Design review: a nanobody against muconolactone Delta-isomerase

The target is muconolactone Delta-isomerase from Actinomycetes.

Target sequence: MDFLVEIAVALPAGMPVAERAALLERERQRGSELRAAGTLERIWRLPGRLANVGIWTTPDAEALHAALTSLPVWPHAEITVTVLARHPLEGALDGEDRAAG

Starting nanobody, numbered sequentially from its first residue: QVQLQESGGGLVQAGGSLRLSCAASGYLSSDYVEGWYRQAPGKEREFVAAISHDGETGYADSVKGRFTISRDNAKNTVYLQMNSLKPEDTAVYYCAAIDAYFGYESYWGQGTQVTVSS

Modelled complex:
């Protein structure tokens, strides 16, 4: 199943840079694992916000929740999830390039 | 895109000093926190020191008071001055620029070996 996930992070005011840097590295490492596993398919920065939006792929909502709560930034995160279904046009676009061959 | 190149590692006696340099090729926006991390054999990589785009610095407890991070914006280079080195500081030292917006994009150097003999 595919999900559109927005993650907005609000760190405590005055968090020391050392603590923030350590958290960022842990977050980077966990995110890299999720990308390698195919769970986090694609991610975009939201300009002007401490936030991102991504396409997450898991078997079900319970697996998605487990993946999201495994993020080191989870305690500081506001998360919005939208379930996605495949649009028929995606198949048509894929066939266009091959038919032109 | 951005490449990071460390230099300044080597072999030094306990109590000695080394200065590591990390030169960045390309533009690093204010969206990145620059820092140093180290990894000793058989251990996980650990945070050493960080500097934010606005110049705030921070250190791991194990190096506080002995190491100093700084940046020369004109040279696009971050430095780690390491004083009073101990054998436990022996590790491969990596410079990194990590996305401050908790994205999963980061740039890492190849690492430079620091060996502190007793």
């Amino acid at each position: 199943m595919d999900f559109l996930v927005e993650i907005a992070v609000a760190l405590p005011a005055g968090m020391p840079v050392a603590e923030r840097a350590a958290l960022l590295e842990r977050e980077r490492q966990r995110g890299s694992e999720l990308r390698a596993a195919g769970t986090l398919e694609r991610i975009w920065r939201l300009p002007g916000r401490l936030a991102n939006v991504g396409i997450w792929t898991t078997p079900d909502a319970e697996a998605l929740h487990a993946a999201l709560t495994s993020l080191p930034v989870w305690p500081h995160a506001e998360i919005t999830v939208t379930v996605l279904a495949r649009h028929p046009l995606e198949g048509a676009l894929d066939g266009e390039d091959r038919a032109a061959g | 895109q951005v490449q990071l190149q460390e230099s300044g590692g080597g072999l030094v006696q306990a109590g000695g000093s080394l200065r590591l340099s990390c030169a960045a090729s390309g533009y690093l926006s204010s969206d990145y926190v620059e820092g140093w991390y180290r990894q000793a054999p058989g251990k996980e990589r650990e945070f050493v020191a960080a500097i934010s785009h606005d110049g705030e610095t921070g250190y791991a407890d194990s190096v506080k008071g002995r190491f100093t991070i700084s940046r020369d914006n004109a040279k696009n280079t971050v430095y780690l001055q390491m004083n009073s080195l101990k054998p436990e500081d022996t590790a491969v030292y990596y410079c990194a620029a990590i996305d401050a917006y908790f994205g999963y994009e980061s740039y890492w150097g190849q690492g430079t070996q620091v060996t502190v003999s007793s």

Every structure, contact and binding outcome described here was computed, and none has been measured at the bench.

The first variant carries three swaps: aspartate 31 to tyrosine, tyrosine 101 to leucine and phenylalanine 102 to valine. With all three in place, the binder is predicted to underperform the starting design, which stays the current lead. Asp31, in the first binding loop (CDR1), forms a salt bridge with the target's Arg45. Tyr101 and Phe102 sit in the third loop (CDR3), Tyr101 against the target's Arg49 and Leu50, and Phe102 in a greasy patch made by Val9, Leu11, Leu24, Leu50 and Val73. The model gives no dependable placement for the replacements. Losing the negative charge opposite Arg45 probably hurts, but the three swaps can't be separated here.

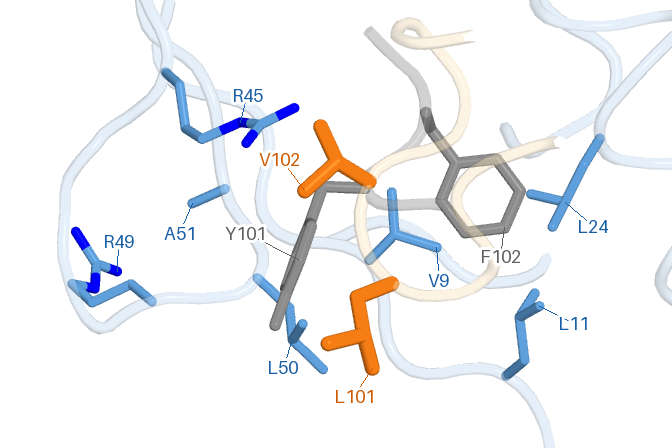
Tyrosine 101 to leucine and phenylalanine 102 to valine near the target's Val9, Leu11, Leu24, Arg45, Arg49, Leu50 and Ala51, with the old side chains gray, the new ones orange and the target's residues blue. These views use one predicted model apiece and draw its polar contacts as dashes; a bond that most other predictions lack is treated as absent in the text.

The next variant changes CDR3 alone, with isoleucine 98 to aspartate, tyrosine 104 to histidine and serine 106 to arginine. Owing to these swaps, the complex is predicted to weaken, and the lead is unchanged. In the lead, Ile98 lies against the target's Leu24 and Glu25. Tyr104 hydrogen-bonds to Glu27 and also touches Arg28, Gly31, Leu40 and Ile43, while Ser106 only grazes Arg28. How the new side chains would sit is unclear. A likely reason is charge: the swaps bring an acid toward Glu25 and a base toward Arg28, like toward like in both cases. Which swap matters most remains open.

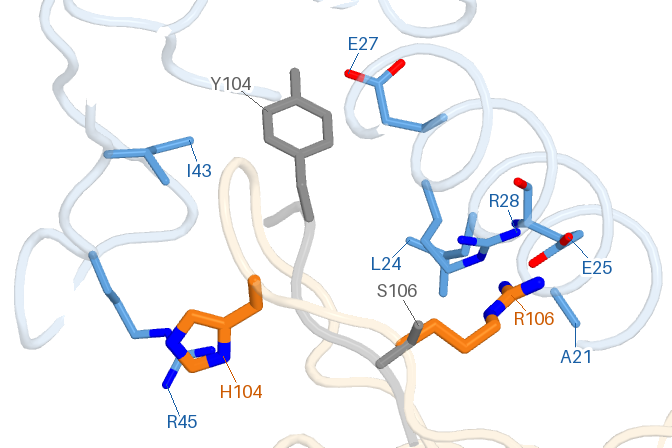
Tyrosine 104 to histidine and serine 106 to arginine, with the variant laid onto the earlier design's pose, near the target's Ala21, Leu24, Glu25, Glu27, Arg28, Ile43 and Arg45.

A single swap follows, phenylalanine 102 to tyrosine. What it produces, where the target is concerned, is predicted to be essentially unaltered binding, so it isn't carried forward. Phe102 spans the greasy patch from Val9 to Val73, whereas Tyr102 is modelled against Leu50 only. The neighboring Tyr101 also lets go of Arg49. That looks like a sizable loss of contact for so little change in outcome. Perhaps the aromatic ring that both residues share preserves enough of the fit, though the contacts alone don't settle it.

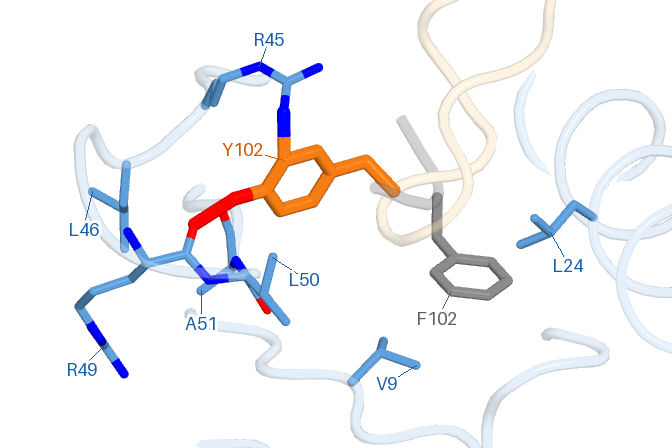
Phenylalanine 102 to tyrosine near the target's Val9, Leu24, Arg45, Leu46, Arg49, Leu50 and Ala51.

Next comes glycine 103 to alanine, also in CDR3. Of the two, the current lead and this variant, the better predicted binder is the variant, and it becomes the new lead. Gly103 has no steady contact with the target, but Ala103 rests against Leu24, Glu27 and Arg28. Elsewhere, the backbone of the binder's Ala100 gains a hydrogen bond to Arg20, and Glu105 now packs against Arg45. In exchange, Asp99 gives up a salt bridge with Arg45, and Tyr101 no longer packs on Arg49. The simplest inference is that a small methyl group covers target surface that glycine leaves bare.

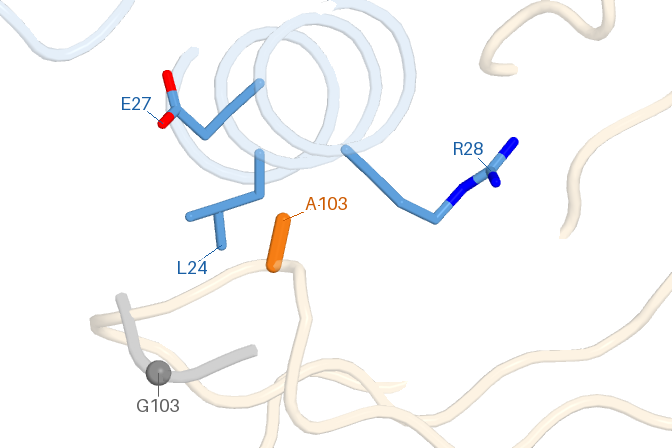
Glycine 103 to alanine, with the old binder laid onto the new pose, near the target's Leu24, Glu27 and Arg28.

Built on that alanine, the next variant combines serine 52 to aspartate, tyrosine 101 to leucine and phenylalanine 102 to leucine. Together these swaps are predicted to weaken binding to the target by a wide margin, and the lead stands. Ser52, in the second loop (CDR2), only brushes Val17, while Tyr101 and Phe102 both pack on Leu50. None of the replacements has a trustworthy modelled position. One plausible cause is the loss of both aromatic rings beside Leu50 at once. The aspartate may contribute too, and this variant can't rule that out.

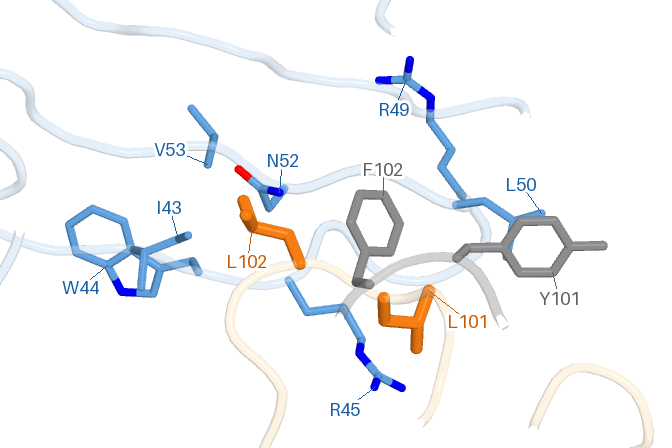
Phenylalanine 102 to leucine and tyrosine 101 to leucine, with the variant laid onto the earlier design's pose, near the target's Ile43, Trp44, Arg45, Arg49, Leu50, Asn52 and Val53.

Tyrosine 59 to phenylalanine is a lone swap in CDR2. With it in place, the binder is predicted to match the current lead, which is kept. Tyr59 sits at the margin, just reaching Ala18, and Phe59 does the same. The one recorded change is at a distance, where the backbone of Ala100 loses its hydrogen bond to Arg20. The swap removes a hydroxyl group that had no contact with the target, which probably explains why so little happens.

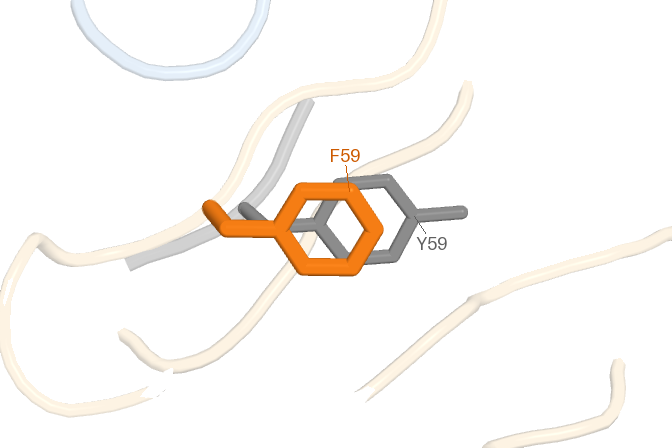
Tyrosine 59 to phenylalanine, with no target residue close enough to be drawn.

The next variant pairs a CDR2 swap, serine 52 to glutamate, with two in CDR3, tyrosine 101 to glycine and alanine 103 to serine. Owing to this trio, the complex is predicted to stay about as strong as before, and the lead doesn't change. Glu52 packs on Val17 and forms a salt bridge with Arg20, which serine could not do. Gly101 and Ser103, by contrast, make only marginal contact, and Ala103's packing on Leu24, Glu27 and Arg28 is gone. Val33 gains Leu24, Ile98 gains Glu25, and Asp99 regains its salt bridge with Arg45. Glu56 loses its hydrogen bond to the backbone of Val17, Ala100 its backbone bond to Arg20, and Glu105 its packing on Arg45. The new charge pair may be offsetting the lost CDR3 contacts, but the swaps were not tested apart.

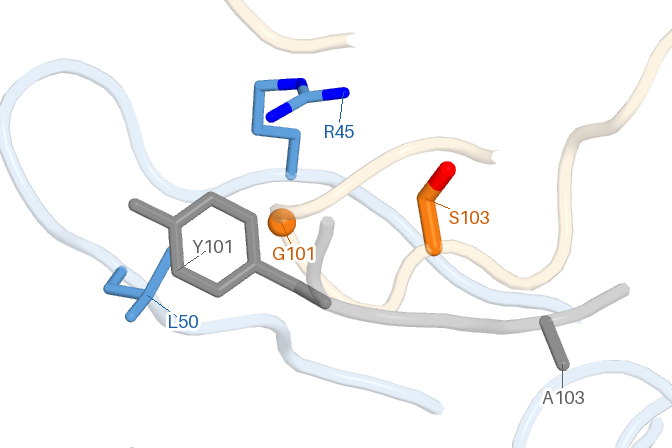
Alanine 103 to serine and tyrosine 101 to glycine, with the old binder laid onto the new pose, near the target's Arg45 and Leu50.

Now glutamate 34 to methionine in CDR1, histidine 53 to tyrosine in CDR2 and alanine 103 to glycine in CDR3 are made together. What this combination produces, where the target is concerned, is predicted to be weaker binding, and the lead holds. Neither Glu34 nor His53 has a steady contact with the target, while Ala103 touches Leu24, Glu27 and Arg28. The new side chains can't be placed with confidence. Returning position 103 to glycine removes the methyl group that accompanied the earlier gain, a likely part of the loss. The other two swaps could still share in it.

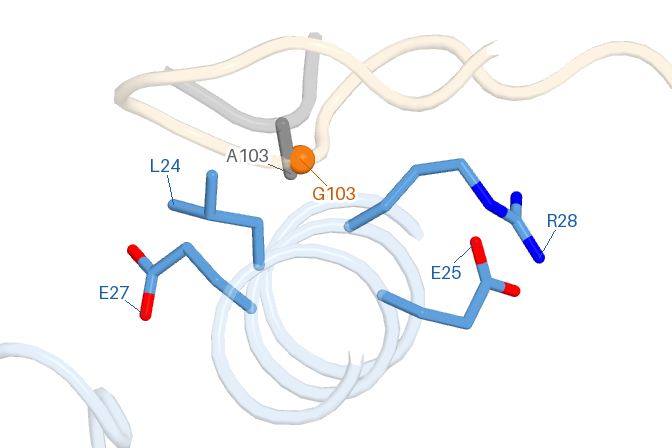
Alanine 103 to glycine near the target's Leu24, Glu25, Glu27 and Arg28.

Serine 52 to histidine and tyrosine 101 to arginine make up the next variant. Of the two, the current lead and this variant, the better predicted binder is the current lead. Ser52 makes only slight contact with Val17, and Tyr101 packs on Leu50. The model doesn't settle where either replacement goes. Arginine at 101 brings a positive charge toward a region that already holds the target's Arg45 and Arg49, so repulsion is a reasonable suspicion. The histidine's share is unknown.

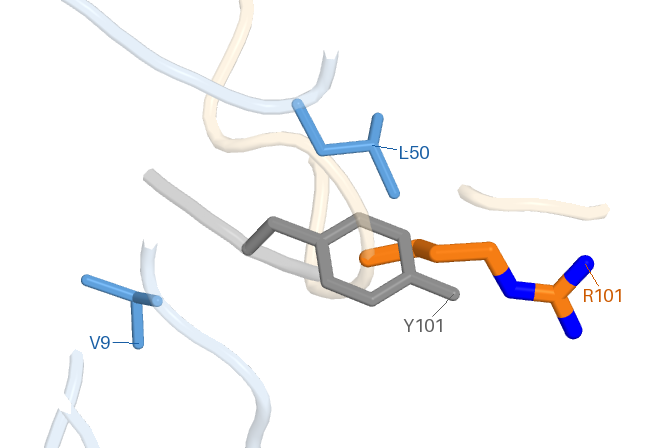
Tyrosine 101 to arginine, with the variant laid onto the earlier design's pose, near the target's Val9 and Leu50.

Another CDR3 pair is tyrosine 101 to leucine with glutamate 105 to phenylalanine. Together they are predicted to weaken binding to the target, and neither is kept. Leu101 is modelled against Val9 as well as Leu50, so that position actually gains a contact. Glu105 both packs on Arg45 and forms a salt bridge with it, whereas Phe105 only packs there. Phe102 also loses Leu50, and Tyr104 loses Arg28. Giving up an acid that pairs with Arg45 is a probable cost, although the leucine may add to it.

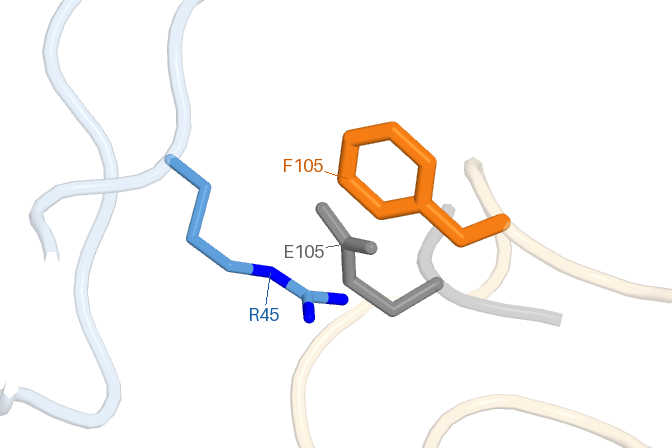
Glutamate 105 to phenylalanine near the target's Arg45.

Position 102 comes up again, alone, as phenylalanine 102 to glycine. With this swap in place, the binder is predicted to underperform the current lead, which remains. Phe102 packs on Leu50. Gly102 offers only a backbone hydrogen bond to Arg45, and the whole binder shifts on the target. The shift brings Val33 onto Ala21, Ala50 onto Ala18 and Ser52 onto Val17, but Phe47 comes away from Ala18 and Ala21, and Tyr101 from Leu50. Glycine has no side chain with which to cover Leu50, which may be why the old arrangement is not held.

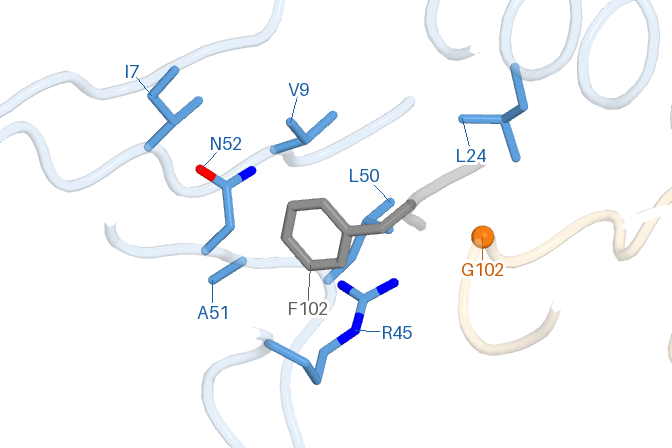
Phenylalanine 102 to glycine near the target's Ile7, Val9, Leu24, Arg45, Leu50, Ala51 and Asn52.

Tyrosine 101 to leucine is now made by itself. Owing to this one swap, the complex is predicted to weaken, and Tyr101 stays. Tyr101 packs on Leu50, and no reliable position is available for Leu101. Because nothing else changes, the loss belongs to this swap, which casts light on the earlier combinations that included it. The contacts don't show why leucine falls short, since a greasy side chain beside Leu50 looks reasonable on paper.

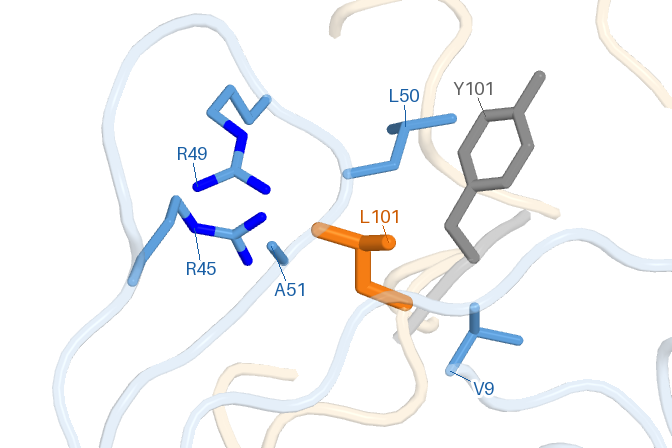
Tyrosine 101 to leucine near the target's Val9, Arg45, Arg49, Leu50 and Ala51.

The next variant joins tyrosine 101 to phenylalanine with alanine 103 to valine. What the pair produces, where the target is concerned, is predicted to be weaker binding, so the lead is untouched. Tyr101 packs on Leu50 and Ala103 on Leu24, Glu27 and Arg28, but the poses of Phe101 and Val103 are too uncertain to read. One swap removes a hydroxyl group and the other adds a little bulk. Neither can be singled out, and the contacts offer no explanation.

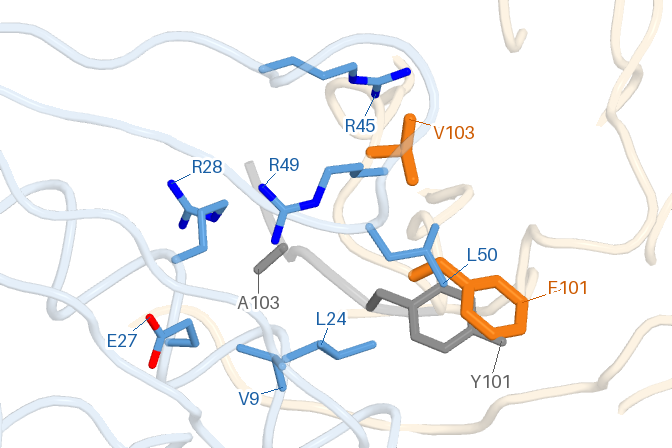
Alanine 103 to valine and tyrosine 101 to phenylalanine, with the variant laid onto the earlier design's pose, near the target's Val9, Leu24, Glu27, Arg28, Arg45, Arg49 and Leu50.

Alanine 100 to tyrosine is a single swap in CDR3. Of the two, the current lead and this variant, the better predicted binder is the variant, which takes over as lead. The backbone of residue 100 keeps its hydrogen bond to Arg20, and the new side chain also packs on Arg20. Trp108, in the framework, gains contact with Arg28, while Phe102 loses Leu50 and Glu105 loses its packing on Arg45. Aromatic rings often sit well against arginine, so the added ring is a sensible explanation for the gain.

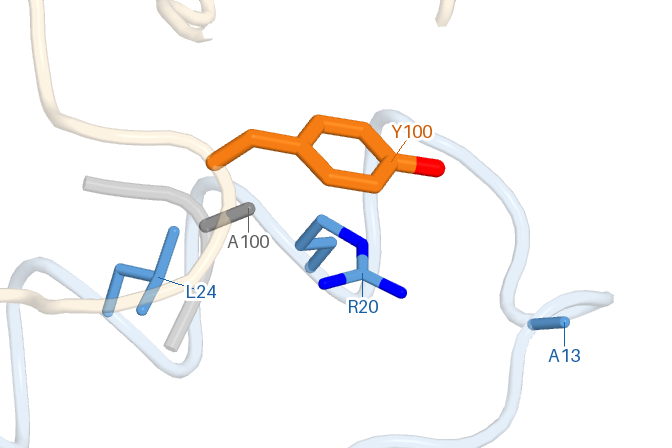
Alanine 100 to tyrosine near the target's Ala13, Arg20 and Leu24.

With Tyr100 in place, the next swap is glycine 58 to tryptophan, in CDR2. It is predicted to weaken binding to the target severely, and it is dropped. Gly58 lies close to Val17 and Ala18 while barely contacting either. The model can't place Trp58 convincingly. The swap puts the largest natural side chain where the smallest had been, right beside the target, so a clash that disturbs the surrounding fit is the likeliest reading.

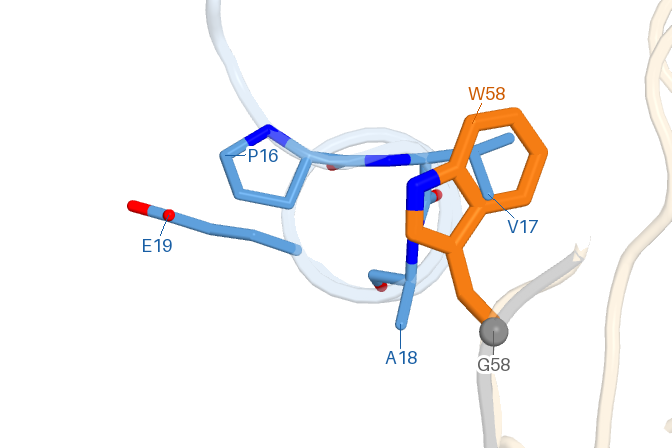
Glycine 58 to tryptophan, with the variant laid onto the earlier design's pose, near the target's Pro16, Val17, Ala18 and Glu19.

Valine 33 to phenylalanine in CDR1 is then paired with isoleucine 98 to valine in CDR3. With both in place, the binder is predicted to outperform the current lead, and both are carried forward. Val33 had only glancing contact with Val17, Arg20 and Ala21. Phe33 packs on all three and on Leu24. Val98 moves from Leu24 to Arg28. Glu44 gains Gln29, and Ala50 and Ser52 both gain Val17. Against that, Tyr37 loses a hydrogen bond to the backbone of Ala21, Ala103 loses its packing on Arg28, and Tyr104 loses a hydrogen bond to Glu27. The larger greasy side chain at 33 probably helps, though the two swaps were never separated.

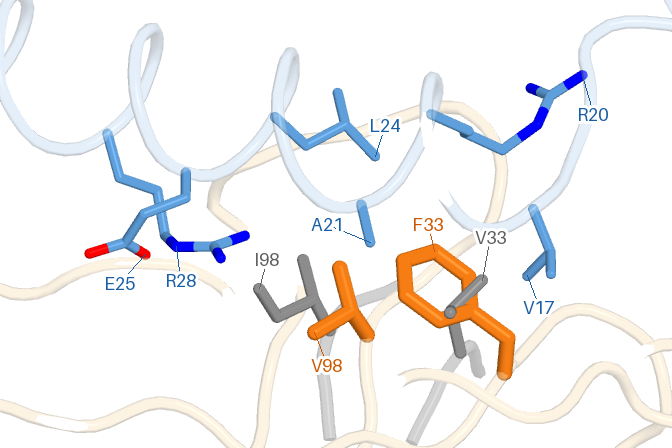
Valine 33 to phenylalanine and isoleucine 98 to valine near the target's Val17, Arg20, Ala21, Leu24, Glu25 and Arg28.

The last variant makes three CDR3 swaps: valine 98 back to isoleucine, phenylalanine 102 to aspartate and alanine 103 to valine. Owing to them, the complex is predicted to strengthen, and all three are kept. Asp102 forms a salt bridge with Arg45 while still packing on Leu50. Val103 reaches Val9, Leu11 and Leu24, and Ile98 only grazes Leu24. Tyr37 regains its hydrogen bond to the backbone of Ala21, and Tyr100 adds side-chain hydrogen bonds to Arg20 and to the backbone of Ala13. Tyr104 loses a hydrogen bond to the backbone of Glu27 and its packing on Arg28, and Glu105 its packing on Arg45. A plausible account is a division of labor, with valine covering greasy surface and aspartate answering Arg45, but the credit belongs to the set.

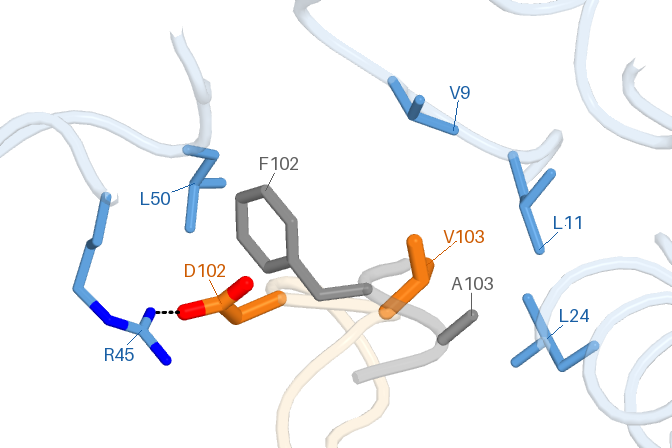
Alanine 103 to valine and phenylalanine 102 to aspartate, with the old binder laid onto the new pose, near the target's Val9, Leu11, Leu24, Arg45 and Leu50.

This last variant is the best design overall, and it is predicted to bind far better than the starting one. It differs from the start at four positions: Phe33, Tyr100, Asp102 and Val103.

Final nanobody: QVQLQESGGGLVQAGGSLRLSCAASGYLSSDYFEGWYRQAPGKEREFVAAISHDGETGYADSVKGRFTISRDNAKNTVYLQMNSLKPEDTAVYYCAAIDYYDVYESYWGQGTQVTVSS

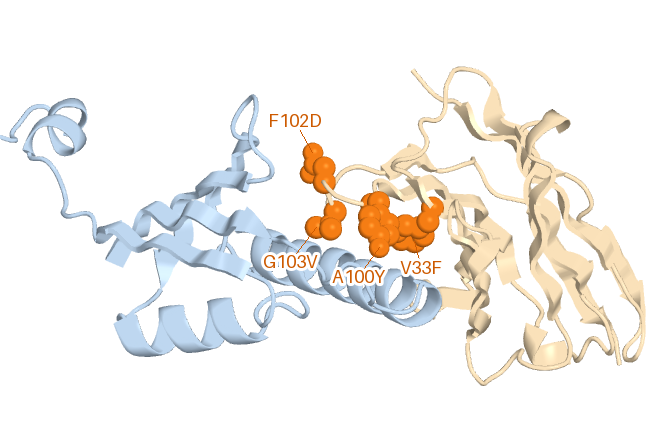
The whole final complex, with the target pale blue, the binder pale orange and the side chains that differ from the start shown as orange spheres.

Taken together, the predictions favor a binder that covers the target's greasy surface and answers its arginines with acids or aromatic rings. At position 33, a large greasy side chain looks useful against Val17, Ala21 and Leu24, though phenylalanine was tested only alongside a change at 98. At 100, tyrosine has the clearest support, since it helped by itself, and it meets Arg20. At 103, alanine improved on glycine by itself. Valine did well there only together with Asp102 and Ile98, and badly when paired with Phe101, so its value seems to depend on its neighbors.

Position 102 lies between Leu50 and Arg45. Phenylalanine and tyrosine performed about equally there in the starting design, glycine did worse, and aspartate appears in the best design as part of a set. At 105, an acid that pairs with Arg45 is the safer choice. Tyr101 is best left alone: leucine was worse by itself, and no other replacement there brought a gain. In the framework, Tyr37 and Phe47 hold contacts around Ala21 in the final model and were never varied, so there is no evidence for changing them.

The predictions also advise against bulk at 58, where tryptophan was very costly. Added positive charge near Arg28, Arg45 or Arg49 is a poor bet, as is an acid facing Glu25, although those swaps were tested only in combination. Glutamate at 52 may be worth trying alone, because it paired with Arg20 in a variant that held level despite losing contacts elsewhere.